Interviewer: How does a binder cover exposed hydrophobic side chains when acidic ones lie all around them? That is the problem at this largely helical site on a bacterial DUF3144 domain-containing protein.

Target: MAEIIQFNQYLGKTANTSDDVMSLSKTDIHKVEKIRDSIETALETFAISENMPLTVAMAAGRYAAMRMFQLQGRAETMAFMNECIVTAELCDDISKQLDEDA

Starting minibinder: GLSPELRARLERHLPKIRAEAKADIREIYARNKTKASKRAALFRYIRKFNDRRSLLFKRLSPEDANEVFAAFLEVLREVLREVQ

Modelled complex:
Amino acid sequence: MAEIIQFNQYLGKTANTSDDVMSLSKTDIHKVEKIRDSIETALETFAISENMPLTVAMAAGRYAAMRMFQLQGRAETMAFMNECIVTAELCDDISKQLDEDA
Amino acid sequence: GLSPELRARLERHLPKIRAEAKADIREIYARNKTKASKRAALFRYIRKFNDRRSLLFKRLSPEDANEVFAAFLEVLREVLREVQ
């Protein structure tokens, strides 16, 4: 992902590591990964303890859509939701491919 | 879609991304012997690209970010077909 470094030049980024395709600050990436892991652990804990995994998943999804709108507005929220759809399609493709094993 | 400059930059870096994905996915397949464990490990691997998306919001238009992300996922699809 070297393009991430180049993209920063268009948007006035503060990071300046041009050689690393993952040049987004390693500290920032690590922090994002820890936040994701913490949130997913908490959601799974609720899903198990309440035995309501779908309810928890849907609550988290609605929170994400509404909070993204508050923070970033409509266009960014729609882009993020589209990425979630594309990710779900990839997950489905992976599952089918593993089941089909030619 | 992407500006010609941005597309050219992305295309210059896709071969490296593909090579890294190929090595990583082969490692996943070597370390995970059941279909269930392979699926779980591949889902975790996909999150690696998703994690970076939140940082890209600061840098790209929504349309550009979607196209870049779609290109990364397409590389993953191609690698998955190849290592099968």

Designer: Burying nonpolar surface is favorable, but buried charges need partners. All structures and binding changes here are computed predictions, not measurements.

Interviewer: The first trial is L55K/L60F/F72I. Binder L55 nestles among target L24, D28, I29 and V32; the other two lack consistent contacts.

Designer: It comes out far behind in the prediction, with no reliable placement of the binder. Charge in a mostly nonpolar patch is a plausible cause.

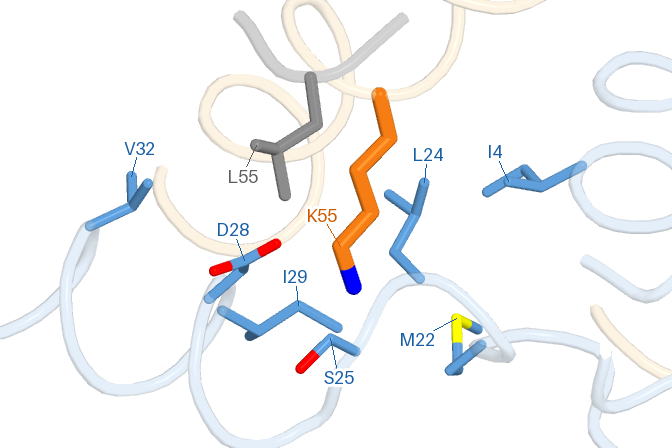
L55K on the earlier pose near target L24, I29 and V32, with the old side chain gray, the new orange and target residues blue. The close-ups each come from a single predicted structure, whose polar contacts are dashed; the discussion ignores those that don't recur across predictions.

Interviewer: What about Y29F/K38F/L80H? Y29 grazes target L98, K38 rests against it, and L80 meets target I94.

Designer: That is predicted to be severely damaging. No dependable complex emerges, perhaps because those hydrophobic residues lose their cover.

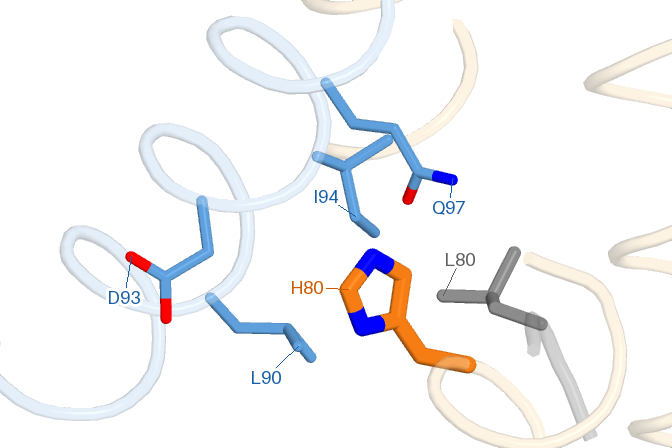
L80H near target I94 and Q97.

Interviewer: And F72Y/L73R? F72 has no regular partner, while L73 touches target V86.

Designer: It comes out far ahead in the prediction and becomes the incumbent, the design to build on. Y72 brushes target M22, and R73 keeps the V86 contact. The binder resettles, bringing its R53, K58 and N66 to target F80, D28 and E76, respectively. Arginine may suit the acidic surroundings, but neither substitution is tested alone.

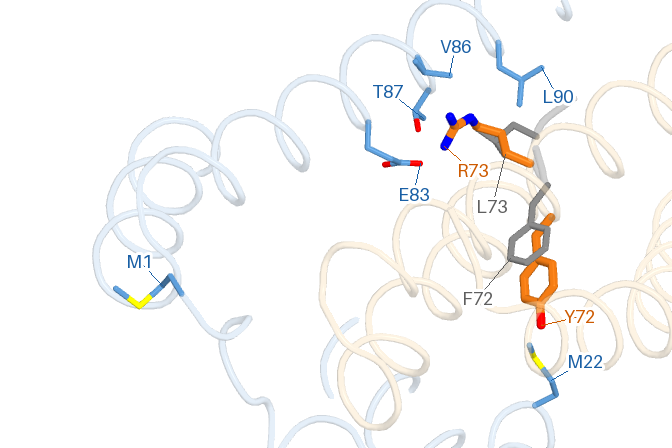
F72Y/L73R near target M22, E83 and V86.

Interviewer: Next is K48E/R53E. K48 skims target E33 and R36; R53 pairs with target E76 and lies against F80.

Designer: It is inferior to the incumbent by the score. E48 only brushes target R36, and E53 target F80 and E83. Reversing charges beside acidic residues probably hurts.

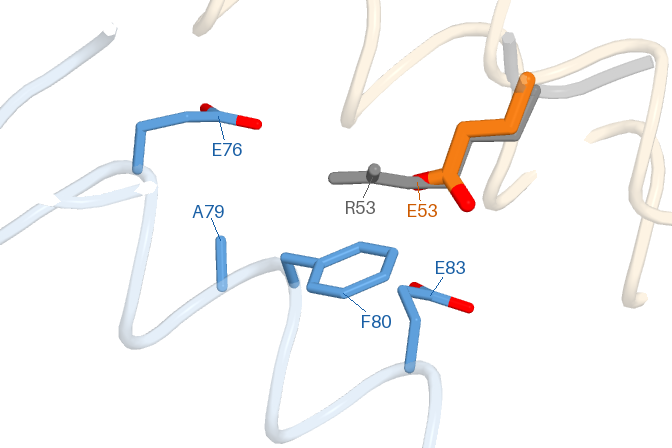
R53E near target E76, F80 and E83.

Interviewer: How about F43Y/I46F/D51Q? F43 contacts target C91 and I94, I46 shares I94, and D51 touches target V32 and salt-bridges R36.

Designer: It falls far behind in the prediction. Y43 adds a hydrogen bond to target S95 and F46 reaches target L90, but neutral Q51 loses the salt bridge, which may outweigh both.

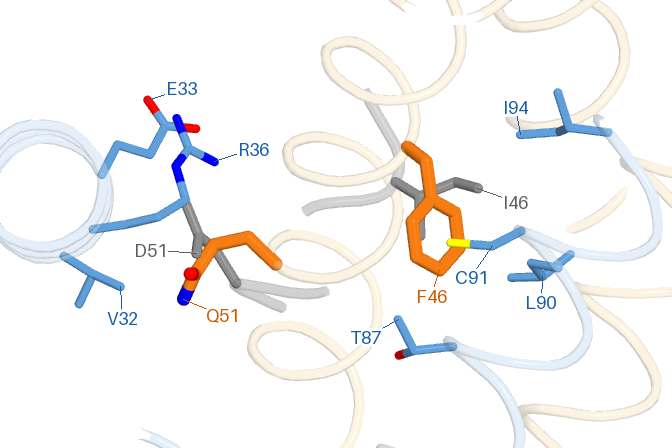
I46F/D51Q near target R36, L90 and I94.

Interviewer: And L55M/S61Y? L55 occupies the patch around target I29, while S61 sits in a loop without a partner.

Designer: The pair is predicted to be highly damaging. M55 retains only target V32, and Y61 finds nothing lasting. Branched leucine may fit better than flexible methionine.

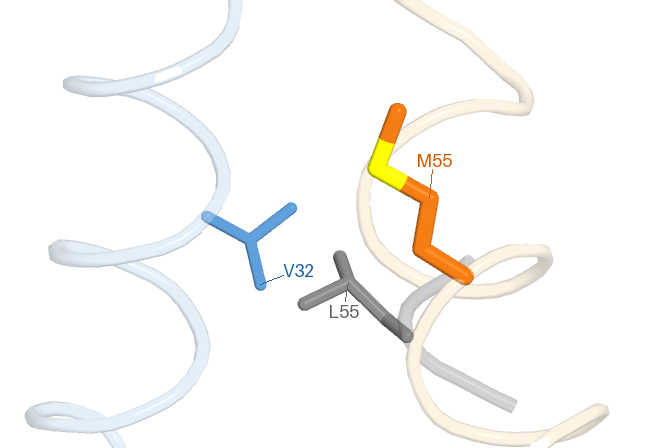
L55M by target V32, with the old binder overlaid on the new pose.

Interviewer: What of R59P/R77H? R59 hydrogen-bonds to the target backbone at D20 and S23; R77 leans on target L90.

Designer: It comes out behind in the prediction. H77 hydrogen-bonds to target D93, but P59 releases the target loop and may distort its own helix.

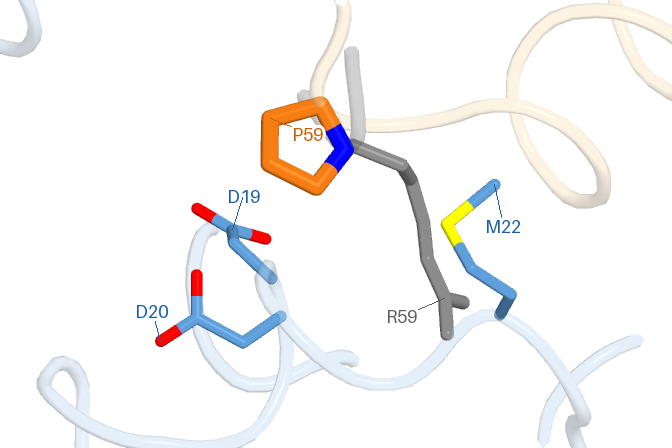
R59P near target D20 and M22, with the old binder overlaid on the new pose.

Interviewer: Consider K35R/D51E/K58Y. K35 pairs with target D99, D51 with target R36, and K58 touches target D28.

Designer: By the score, it is greatly inferior. Both salt bridges survive, while Y58 leaves D28 and skims target K13. These contacts don't readily explain so large a drop.

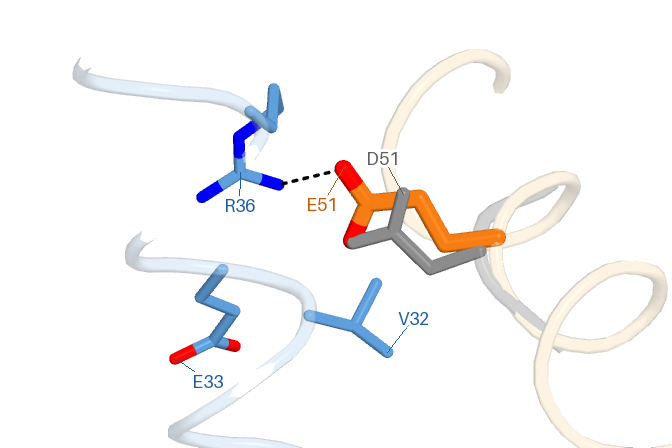
D51E near target V32, E33 and R36.

Interviewer: And L60S/P62F? L60 rests on target V21, and P62 grazes target E76.

Designer: That is predicted to be damaging. F62 reaches target M78 and A79, but S60 loses V21 and binder N66 loses its hydrogen bond to E76. The new packing apparently fails to compensate.

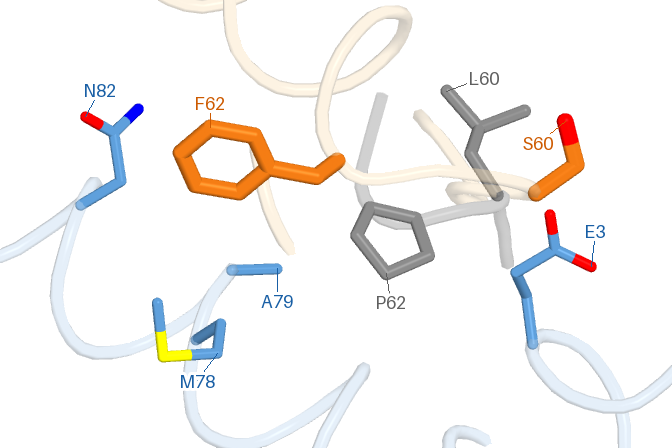
L60S/P62F near target M78 and A79, with the old binder overlaid on the new pose.

Interviewer: How does K58R/R73P fare? The old residues touch target D28 and V86, respectively.

Designer: It lands behind in the prediction. R58 loses its partner. P73 still touches V86, but proline removes a positive charge and probably strains the third helix.

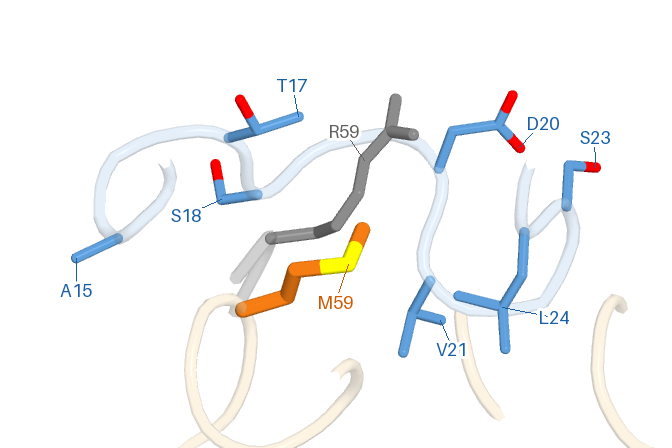
R59M near target D20, S23 and L24.

Interviewer: Take D51N/R59M, which precedes that proline trial and starts from the same incumbent. D51 pairs with target R36, and R59 holds the target's loop backbone.

Designer: It is far inferior by the score. N51 keeps target V32 and R36 without the salt bridge, and M59 merely brushes target L24. Losing both polar links is a likely cost.

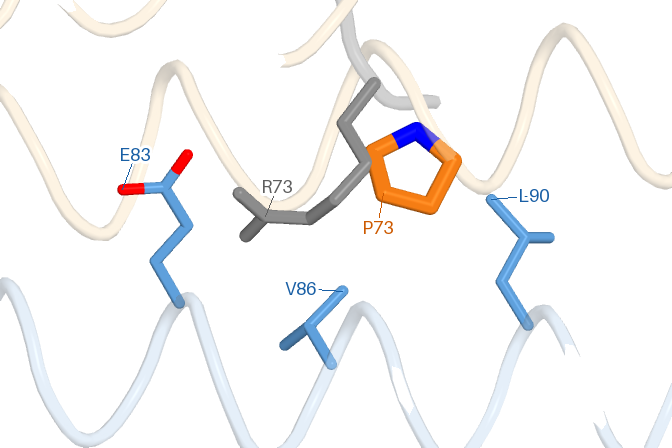
R73P near target E83, V86 and L90.

Interviewer: What about D51Y/P62S? D51 meets target V32 and R36, while P62 lightly touches target E76.

Designer: It is predicted to be very damaging. Y51 keeps only V32, and S62 skims target A79. A bulky neutral ring seems a poor replacement for a compact acid.

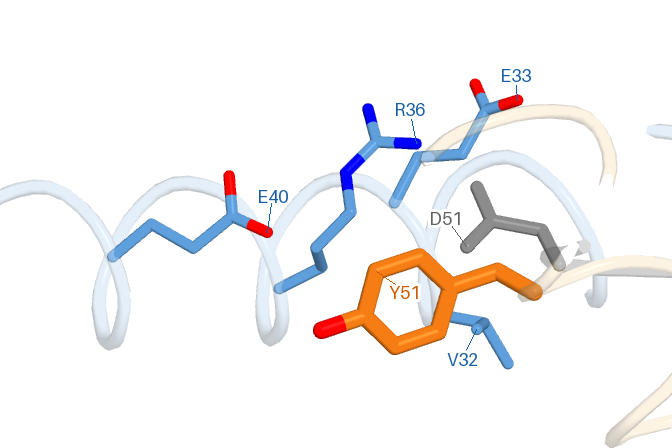
D51Y near target V32 and R36.

Interviewer: Next, L6Y/L55R/Q84N. L6 contacts target M22, L55 fills the patch around target I29, and Q84 grazes target Q97 and D101.

Designer: This comes out behind in the prediction. N84 hydrogen-bonds to D101, but Y6 and R55 both disengage, suggesting that the lost hydrophobic packing matters more.

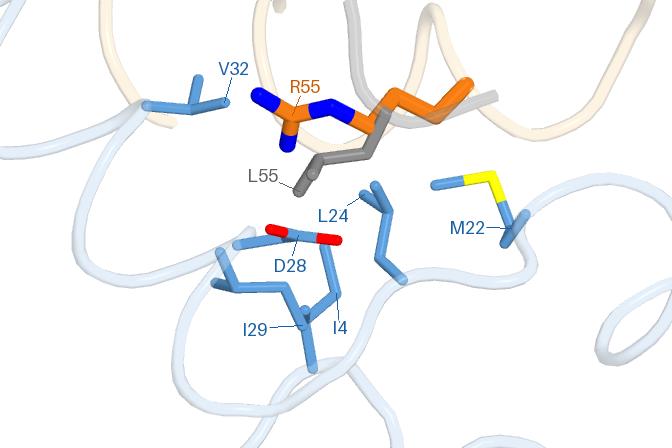
L55R near target L24, I29 and V32.

Interviewer: And D51N/N66F/R77L? D51 pairs with target R36, N66 hydrogen-bonds to target E76, and R77 touches target L90.

Designer: By the score, it is far inferior. N51 touches R36 without a salt bridge, F66 moves to target N82, and L77 meets target L90 and D93. Packing apparently cannot replace those polar links.

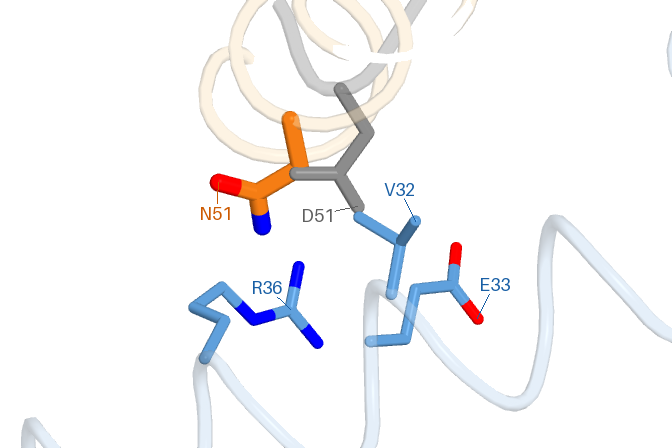
D51N near target E33 and R36.

Interviewer: What of K35R/F57Y/L60I? K35 meets target L98 and D99, F57 target E76, and L60 target V21.

Designer: The set is predicted to be damaging. R35 keeps both partners, but Y57 makes only glancing contacts and I60 leaves V21. Looser packing there may be responsible.

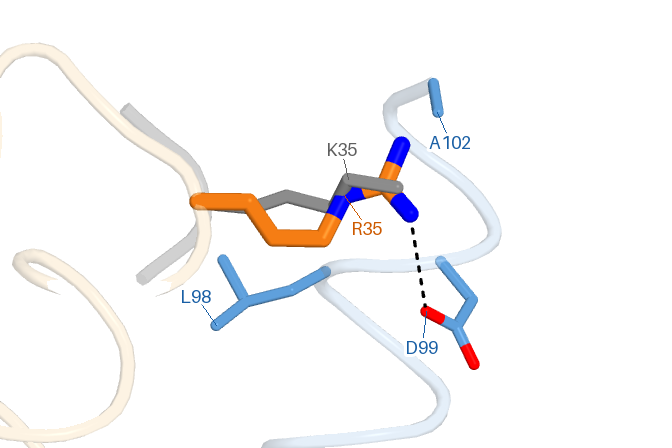
K35R near target L98 and D99.

Interviewer: How about R9Q/E63A/Q84H? R9 lies against target S18 and M22, E63 has no regular partner, and Q84 grazes target Q97 and D101.

Designer: It is superior by the score and becomes the incumbent. Q9 contacts target D20 and M22 and hydrogen-bonds to the V21 backbone. H84 rests on Q97 and hydrogen-bonds to D101, while A63 brushes target E76. New bonds at both edges and one fewer acid could all contribute.

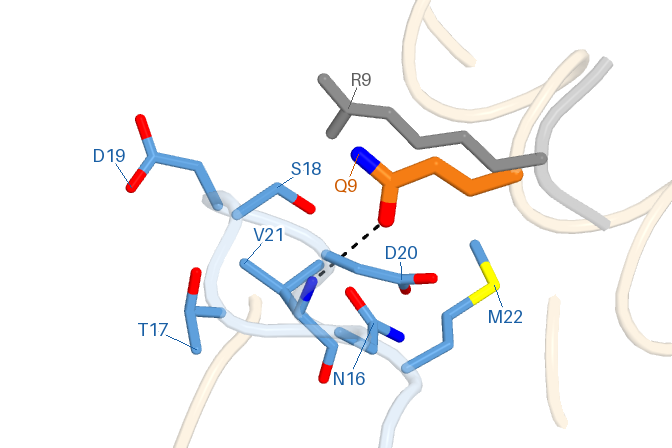
R9Q near target D20, V21 and M22.

Interviewer: And R12Q/L42M/R47I on that design? R12 skims target D20, L42 touches target I94, and R47 salt-bridges target E40.

Designer: It comes out behind in the prediction. Q12 disengages, M42 keeps I94, and I47 trades E40 for target R36. Binder K35 also loses its bridge to target D99, so poorer charge pairing is a likely reason.

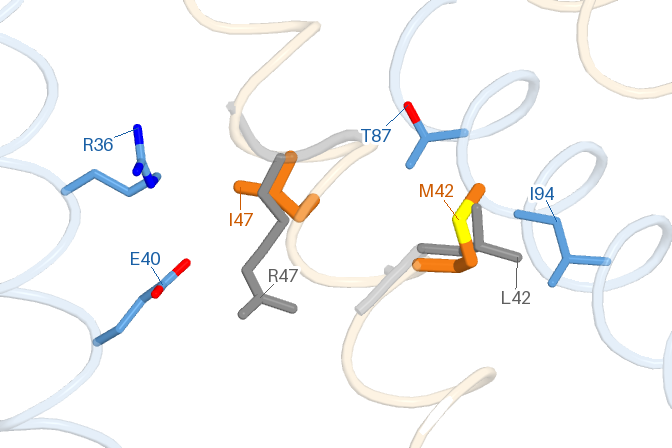
L42M/R47I near target R36, E40 and I94.

Interviewer: Which design is best overall?

Designer: The one carrying R9Q/E63A/F72Y/L73R/Q84H, far ahead of the start in the prediction and with a confidently modelled interface.

Its sequence: GLSPELRAQLERHLPKIRAEAKADIREIYARNKTKASKRAALFRYIRKFNDRRSLLFKRLSPADANEVFAAYREVLREVLREVH

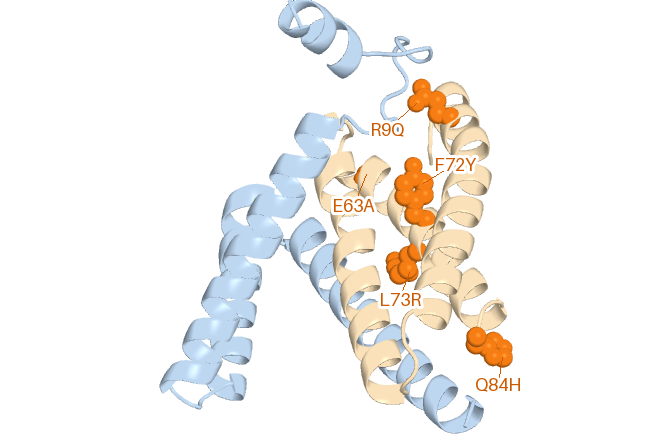
The final complex, with the target pale blue, the binder pale orange and substituted side chains as orange spheres.

Interviewer: So what does this target want from a binder?

Designer: The predictions favor leucine at binder position 55, against target L24, I29 and V32, and aspartate at 51, paired with target R36. Every variant replacing either falls behind, even with glutamate at 51, though always alongside other substitutions. Binder L42, F43, I46 and L80 provide hydrophobic cover for target I94.

Around that core, they favor positive side chains facing acids: binder K35, R47 and R73 pair with target D99, E40 and E83. Binder Q9, N66 and H84 supply hydrogen bonds, and binder L60 covers target V21. They argue against proline within the contacting helices, added acids facing acidic surface, and giving up established polar links for extra packing.